Fitting a nanobody to an acidic face of ribosomal protein uL29

A protein surface crowded with glutamate and aspartate poses a chemical problem: its carboxylates are comfortable in water, and a binder that covers them must compensate for the water it displaces while also fitting the nonpolar groups between them. The target here, the archaeal large ribosomal subunit protein uL29, presented such a surface along its helices and neighboring loops.

The target sequence was: MSIVHPTELRDMTPAEREAELEDLQTELMNSEAVKATGGQPENPGRISELRKAIARIKTIQREEGDLD

The starting nanobody was: QVQLQESGGGLVQPGSSLRLSCAASGFRFSYSRLHWVRQAPGKGPEWVSIISGIAGFTNYATSVKGRFSISRDNPSKTLYLQMNSLRPEDSAVYYCAREELDDDRRKNSGRLAYRGQGTQVTVSS

Predicted complex (target, then binder):
């Protein structure tokens, strides 16, 4: 299951995609910090799904030309 | 033109629940960080809650955590705040707000651009 769908990501502007990426990266950092301190096992796929979402948005940023 | 319209406030007894709504138009609702902010008479604004864009991550002020729940319905462009276990200190005008993007840095700015007219919540014994 995806946190974000490719259709939504492609509909975004470059600024919106970068802002969403920031939110995803922040949530990933928070999840990794909780895990490192013995956090919740009840959502074992959360870090993996966040990494997938980040990779997907970076791919779409490249395809849409956001960097230039 | 960005428009935000809050509703759902009222006069209630302590311990009651209310659900506030914020109807939005004129901007890309689904992709925006949205906030609730409240202001009691004679006090500065107090941040209440945030919900992120598509991913829907939420956070809350310590004073409301566990009692309030923020949500959004992207098809109807409506933001909600479910307020449970209301206390007299929750009495305020509640505003929804959209967070501006920092176009120069292509990221979230932390700056709230718009607030609607607000909706009054009064919790009185």
């Amino acid at each position: 299951m995806s946190i974000v769908h490719p259709t939504e990501l492609r509909d975004m502007t470059p600024a919106e995609r970068e802002a969403e990426l920031e939110d995803l990266q922040t949530e990933l950092m928070n999840s990794e910090a909780v895990k490192a301190t013995g956090g919740q096992p009840e959502n074992p796929g959360r870090i993996s799904e966040l990494r997938k979402a980040i990779a997907r948005i970076k791919t779409i940023q490249r395809e849409e030309g956001d960097l230039d | 033109q960005v428009q935000l319209q809050e509703s759902g406030g009222g006069l209630v007894q302590p311990g009651s629940s209310l659900r506030l709504s914020c109807a939005a138009s004129g901007f890309r609702f689904s992709y925006s960080r949205l906030h609730w902010v409240r202001q009691a008479p004679g006090k500065g604004p107090e941040w209440v809650s945030i919900i992120s864009g598509i991913a829907g991550f939420t956070n809350y002020a310590t004073s409301v955590k566990g009692r309030f729940s923020i949500s959004r319905d992207n098809p109807s462009k409506t933001l909600y705040l479910q307020m449970n276990s209301l206390r007299p200190e929750d009495s305020a005008v509640y505003y929804c707000a959209r967070e501006e993007l920092d176009d120069d840095r292509r990221k979230n700015s932390g700056r709230l651009a718009y607030r609607g007219q607000g909706t009054q919540v009064t919790v009185s014994s």

Residues are numbered sequentially along each chain, without an antibody numbering scheme. All structures and effects on binding came from calculation, and none was measured in an experiment. Each variant was built on the best design so far, called the baseline, and compared with it.

The first swap was Arg28 to Gly in the binder's CDR1 loop. The arginine had formed salt bridges with target Asp11 and Glu16 and a hydrogen bond to the Asp11 backbone. Predicted affinity was higher, and the variant became the baseline. Gly28 made no lasting contact, and binder Tyr31 let go of Asp11. However, binder Ser30 gained a hydrogen bond to target Glu8, while binder Ile54 traded its packing against Glu8 for target Glu20 and Leu24. Releasing the salt bridges may have let the loops settle into a better fit.

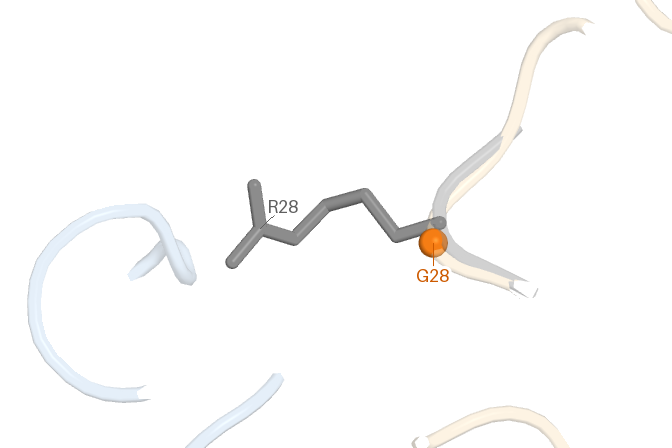
Arg28 to Gly, with the old side chain gray and the new residue orange; target residues, blue in other close-ups, are too distant to appear. Throughout, dashed lines are the polar contacts of just the one model drawn; a bond that most other predictions lack is treated as absent in the text.

Next came Ser30 to His, replacing the CDR1 serine that now bonded to target Glu8. Predicted binding was essentially unchanged, and serine was kept. Histidine preserved the hydrogen bond and also lay against target Val4 and Glu8, but this extra contact brought no evident benefit.

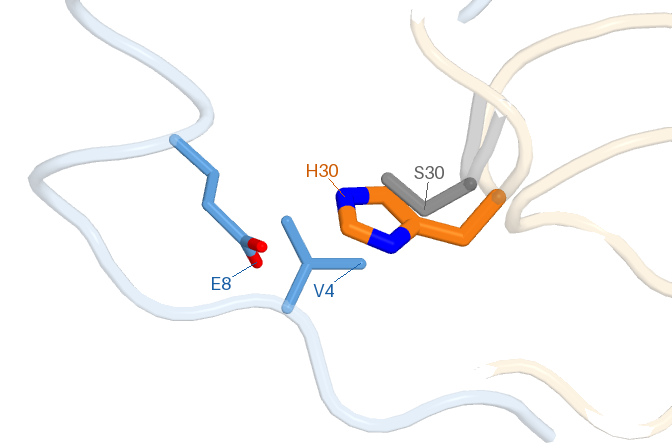
Ser30 to His beside target Val4 and Glu8.

In CDR3, Arg106 to Asn was paired with Lys107 to Asp. The arginine had rested on target Ala15 and Glu18 and hydrogen-bonded to the Asp66 backbone, while the lysine lay against target Glu22. The variant scored far below the baseline and could not be placed reliably on the target. Removing two positive charges and adding a negative one probably suited this acidic surface poorly.

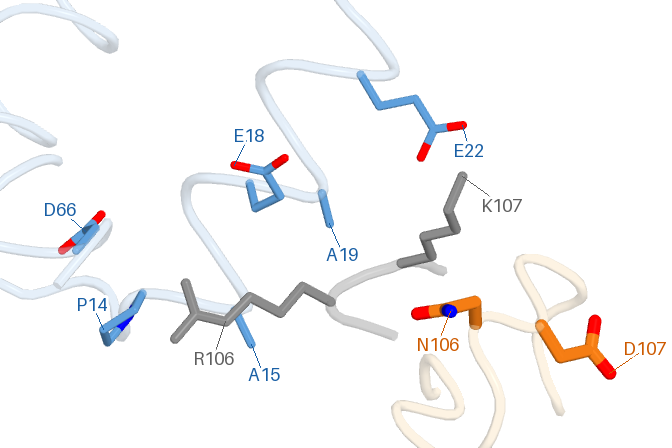
Arg106 to Asn and Lys107 to Asp near target Ala15, Glu18, Glu22 and Asp66.

Another variant altered all three loops with Arg33 to His, Gly56 to Tyr and Lys107 to Asn. Arg33 had formed a salt bridge with target Asp23, Gly56 had grazed target Arg46, and Lys107 had touched target Glu22. Predicted binding was much weaker, with no dependable bound arrangement. Either the lost charge or the new bulk at position 56 could have been responsible.

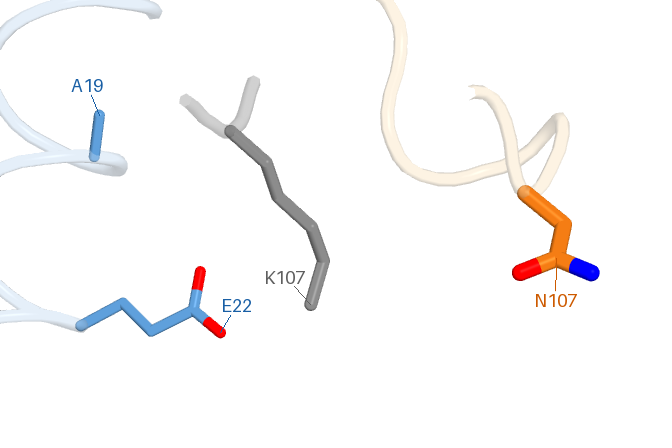
Lys107 to Asn near target Ala19 and Glu22.

Phe57 to Ser in CDR2 was then combined with Asp103 to Pro in CDR3. The ring had covered target Asp23 and Glu27, whereas the aspartate only brushed target Ala15. The variant scored about level with the baseline and was not adopted. Ser57 hydrogen-bonded to target Glu27 and Arg46, Pro103 stayed marginal, and binder Ile54 gained a backbone hydrogen bond with target Ser2. Losses may have offset these gains: binder Ala55 shifted from target Asp23 and Leu24 to Glu27, and binder Arg106 lost its bond to target Asp66.

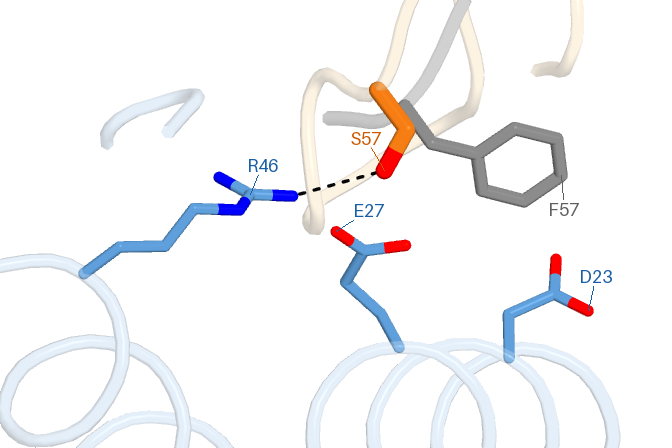
Phe57 to Ser with target Asp23, Glu27 and Arg46.

The swaps Ser30 to Asn, Tyr31 to Phe and Arg106 to Tyr were made together. Ser30 had bonded to target Glu8, Tyr31 had leaned on target Met12 and Glu16, and Arg106 had reached across target Ala15 and Glu18 to Asp66. The calculation strongly disfavored the combination and found no convincing complex. Loss of the arginine was a plausible cause, though the CDR1 swaps could not be excluded.

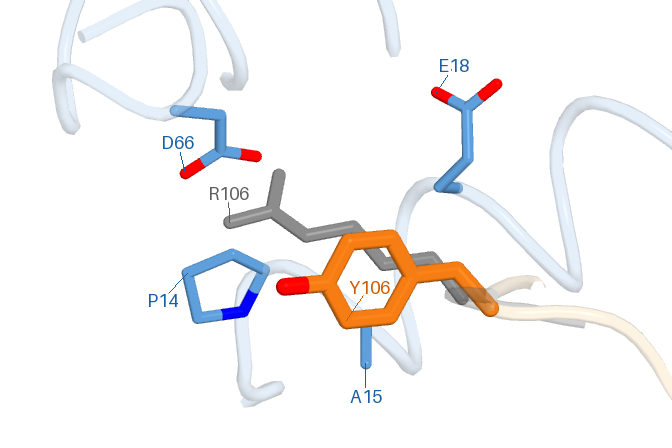
Arg106 to Tyr among target Pro14, Ala15, Glu18 and Asp66.

Asn108 to Gly removed a CDR3 side chain that had hydrogen-bonded to target Asp23. Predicted affinity was far lower, and the binder's placement became uncertain. Position 108 apparently needed a side chain that engaged the target, although glycine may also have loosened the loop.

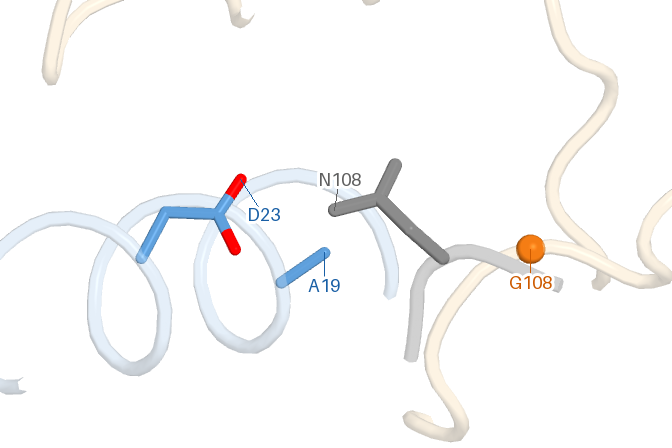
Asn108 to Gly near target Ala19 and Asp23.

Ser30 to Tyr, Arg33 to Tyr and Lys107 to Gln replaced the respective partners of target Glu8, Asp23 and Glu22. This variant scored far below the baseline and yielded no trustworthy binding geometry. Neutral side chains could not balance the target's charge, and the new rings may have been hard to accommodate, but these effects were not separated.

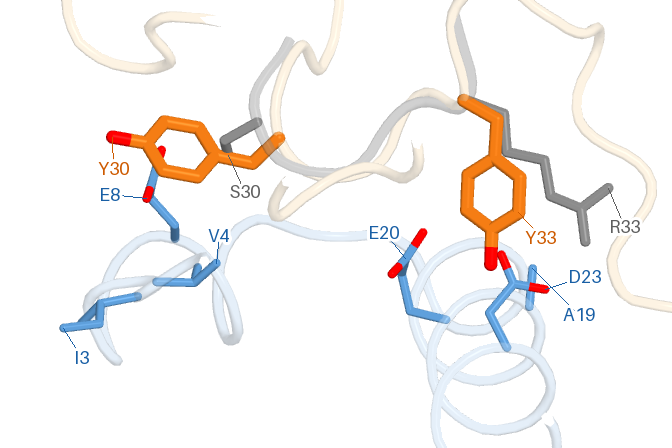
Ser30 to Tyr and Arg33 to Tyr with target Val4, Glu8, Glu20 and Asp23.

Arg106 to Lys, made alone, kept the positive charge of the residue that touched target Ala15, Glu18 and Asp66. Predicted binding was weaker. Lysine still lay along Ala15 and Glu18 but made no hydrogen bond to the Asp66 backbone, suggesting that arginine's longer reach and guanidinium group supplied something beyond charge.

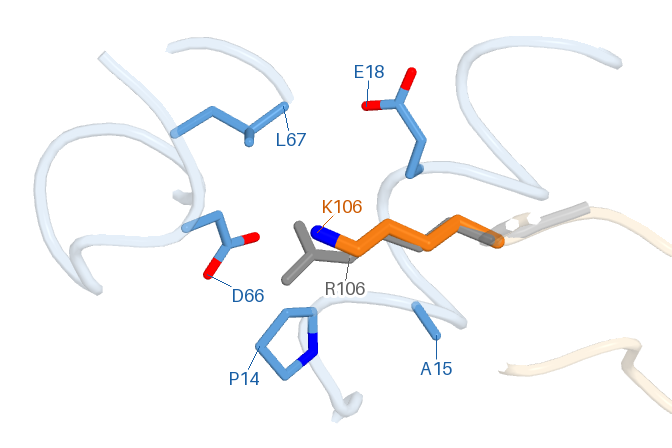
Arg106 to Lys beside target Ala15, Glu18, Asp66 and Leu67.

Ile54 to Val shortened a CDR2 side chain by one carbon. The isoleucine had nestled against target Val4, Glu20 and Leu24, with its backbone hydrogen-bonded to Glu20. Predicted affinity was much lower, and no reliable complex emerged. So large a response to so small a swap suggested that this largely nonpolar patch needed to be well filled.

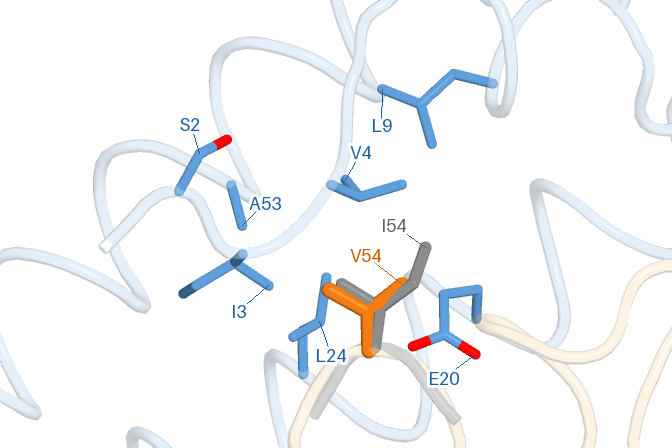
Ile54 to Val among target Val4, Leu9, Glu20 and Leu24.

Ile54 to Gly took the same side chain away from target Val4, Glu20 and Leu24 altogether. The variant was heavily disfavored and had no well-defined position on the target, consistent with a need for hydrophobic bulk here.

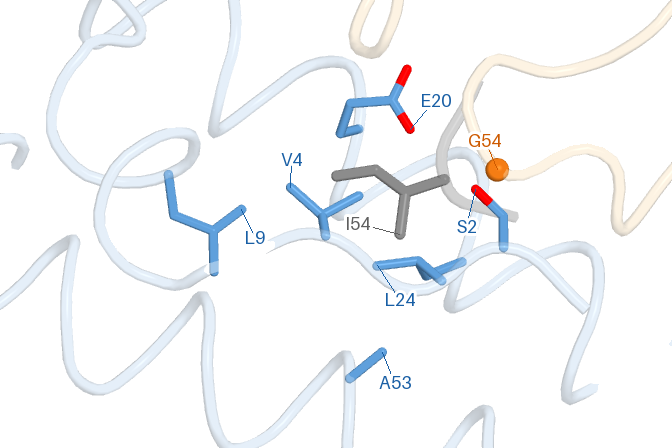
Ile54 to Gly with target Val4, Leu9, Glu20 and Leu24.

Arg106 to Lys then reappeared alongside Asn108 to Tyr, replacing the CDR3 residues that had hydrogen-bonded to target Asp66 and Asp23. The modelled interface improved, and both swaps entered the baseline. Tyr108 spread over target Ala19, Glu20 and Asp23 and hydrogen-bonded to Glu20. Lys106 stayed on target Ala15 and Glu18 and bonded to the Leu67 backbone. Elsewhere, binder Arg98 gained a salt bridge with target Glu16, and the backbone of binder Gly56 bonded to target Arg46. Because the lysine alone had been unfavorable, the gain was attributable to adding tyrosine, whose ring could cover the helix while its hydroxyl satisfied a carboxylate.

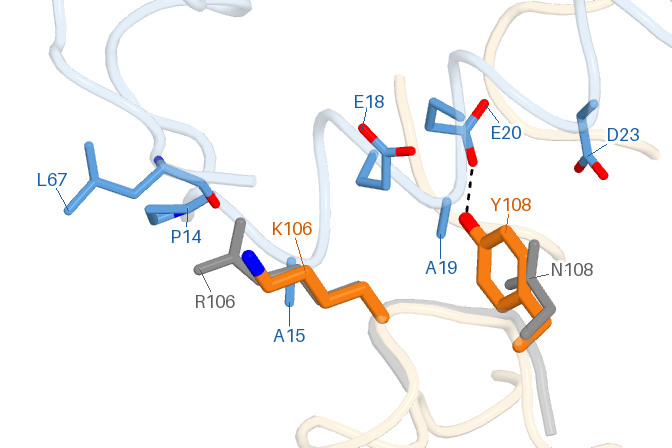
Arg106 to Lys and Asn108 to Tyr with target Ala15, Glu18, Ala19, Glu20, Asp23 and Leu67.

On this baseline, Tyr31 to Lys was combined with Ile54 to Tyr and Ala55 to Tyr. Tyr31 had touched target Glu8 and Met12, and Ile54 had sat among target Val4, Met12, Glu20 and Leu24. Ala55 had fitted against target Asp23, Leu24 and Glu27, its backbone bonded to Arg46. Predicted binding was far weaker, and the docking was unresolved. Adjacent tyrosines may have overcrowded CDR2, though losing the ring at position 31 could also have mattered.

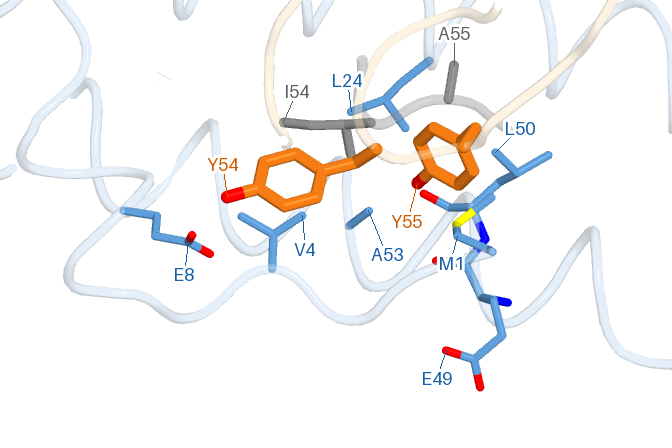
Ile54 to Tyr and Ala55 to Tyr near target Val4, Glu8, Leu24 and Leu50.

The next variant carried Phe57 to Arg, Leu101 to Met and Lys106 to Phe. Phe57 had covered target Asp23 and Glu27, Leu101 in CDR3 had met target Glu16 and Ala19, and Lys106 had contacted target Ala15, Glu18 and Leu67. The modelled interface deteriorated sharply. Arg57 formed a salt bridge with Glu27, Met101 added contact with Ala15, and Phe106 reached target Pro14 but lacked the bond to Leu67. The binder also shifted, breaking the links from its Arg98 to target Glu16, its Gly56 to target Arg46 and its Ala55 to target Asp23. That wider disturbance probably outweighed the local gains.

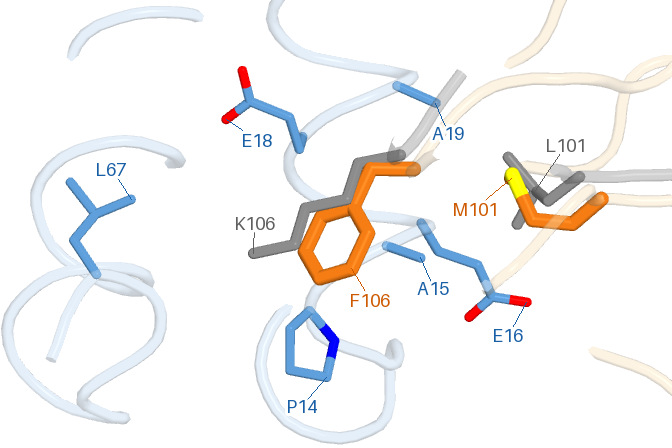
Leu101 to Met and Lys106 to Phe beside target Pro14, Ala15, Glu16, Glu18 and Ala19.

Arg33 to His, Phe57 to Lys and Lys107 to Leu followed as a group. Arg33 had paired with target Asp23, Phe57 had lain over Asp23 and Glu27, and Lys107 had only skimmed target Ala19 and Glu22. Predicted affinity was far lower, with no credible bound structure. Every variant lacking Arg33 had fared similarly, which pointed to its salt bridge, although it was never swapped alone.

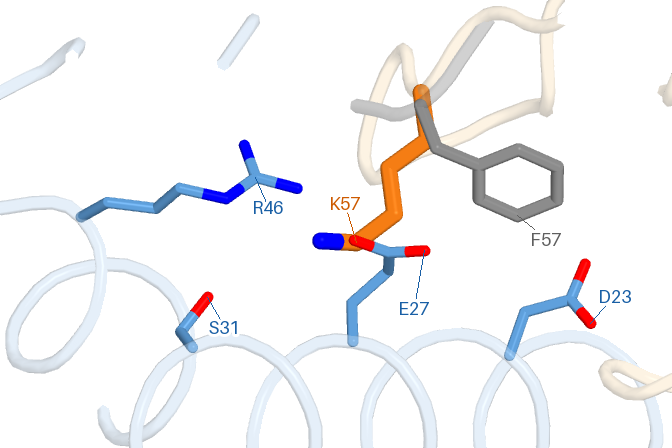
Phe57 to Lys near target Asp23, Glu27, Ser31 and Arg46.

Ile54 to Phe was paired with Lys106 to Asn. The isoleucine had occupied the patch around target Val4, Met12 and Leu24, and the lysine had bonded to the backbone of target Leu67. The variant scored below the baseline. Phe54 kept the old contacts and added target Leu9, while binder Lys107 gained a salt bridge with target Glu22. Asn106 remained on target Ala15 and Glu18 without the charge or the backbone bond. That loss may explain the decline, leaving the phenylalanine's own effect unknown.

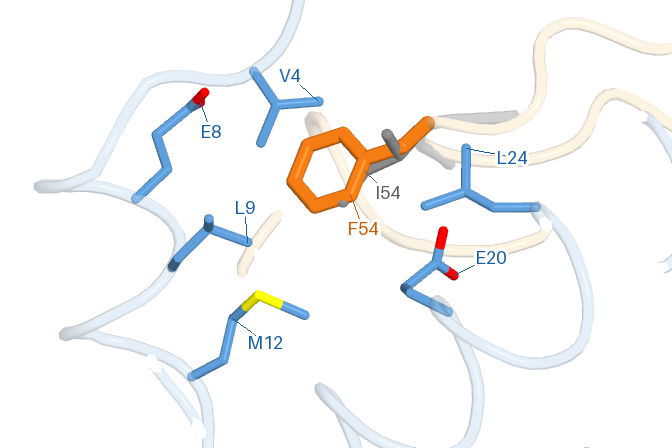
Ile54 to Phe among target Val4, Leu9, Met12, Glu20 and Leu24.

Ile54 to Arg put a positive charge where isoleucine had touched target Glu20, Val4, Met12 and Leu24. The calculation strongly disfavored it and could not settle on a placement. Despite the nearby glutamate, the nonpolar neighbors probably made burying a charge too costly.

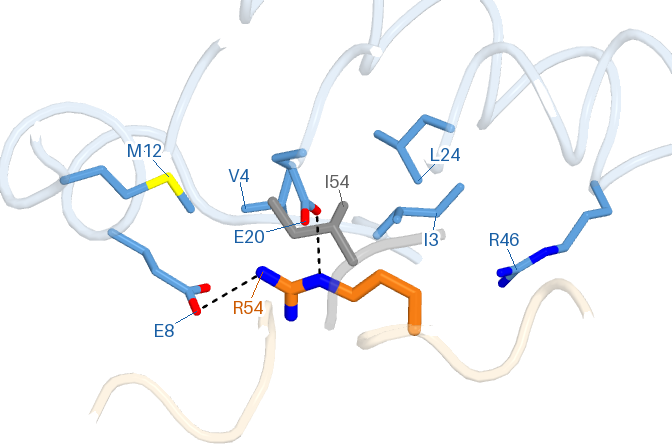
Ile54 to Arg with target Val4, Glu8, Met12, Glu20 and Leu24.

Phe57 to Ser was also tried with Lys106 to Arg and Lys107 to Arg. Phe57 had rested on target Asp23 and Glu27, Lys106 had reached target Leu67, and Lys107 had made glancing contact with target Ala19 and Glu22. Predicted binding was stronger, and all three swaps were kept. Ser57 hydrogen-bonded to target Glu27 and Arg46, Arg106 recovered the bond to the target's Asp66 backbone, and Arg107 stayed peripheral. The binder's Ile54 backbone and framework Asn74 gained hydrogen bonds to target Ser2, although its Ala55 left target Asp23 and its Gly56 lost the bond to Arg46. The benefit may have come from holding the serine's bonds and the Asp66 bond together, which the earlier Ser57 variant had not done, but no single swap could be credited.

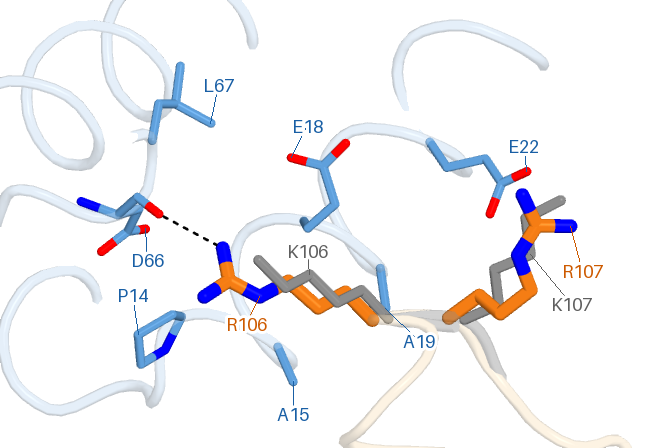
Lys106 to Arg and Lys107 to Arg near target Ala15, Glu18, Glu22 and Asp66.

This variant was the best overall and scored far above the starting nanobody, with moderate confidence in its modelled interface. Its net changes were Arg28 to Gly, Phe57 to Ser, Lys107 to Arg and Asn108 to Tyr, since position 106 had returned to arginine.

Its sequence was: QVQLQESGGGLVQPGSSLRLSCAASGFGFSYSRLHWVRQAPGKGPEWVSIISGIAGSTNYATSVKGRFSISRDNPSKTLYLQMNSLRPEDSAVYYCAREELDDDRRRYSGRLAYRGQGTQVTVSS

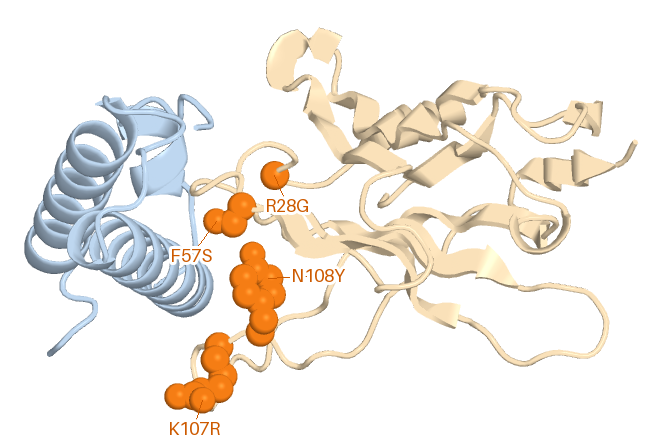
The final complex, with the target pale blue, the binder pale orange and side chains that differ from the start shown as orange spheres.

Taken together, the predictions favored a hydrophobic anchor surrounded by well-placed polar groups. Isoleucine at binder position 54 supplied the anchor against target Val4 and Leu24, with a small alanine beside it. Tyrosine was preferred at 108, where it covered the helix and bonded to target Glu20, and arginine at 106, where it reached the target's Asp66 backbone. On less direct evidence, the predictions also favored keeping binder Arg33 opposite target Asp23 and accepted serines at 30 and 57 as partners for target Glu8 and Glu27. They argued against shrinking or charging position 54, removing the side chain at 108, and combined swaps that stripped positive charge from 33, 106 or 107. Yet position 28 was better as glycine than as a salt-bridging arginine, so even on this acidic surface, a positive charge appeared useful only where it suited the fit of the whole binder.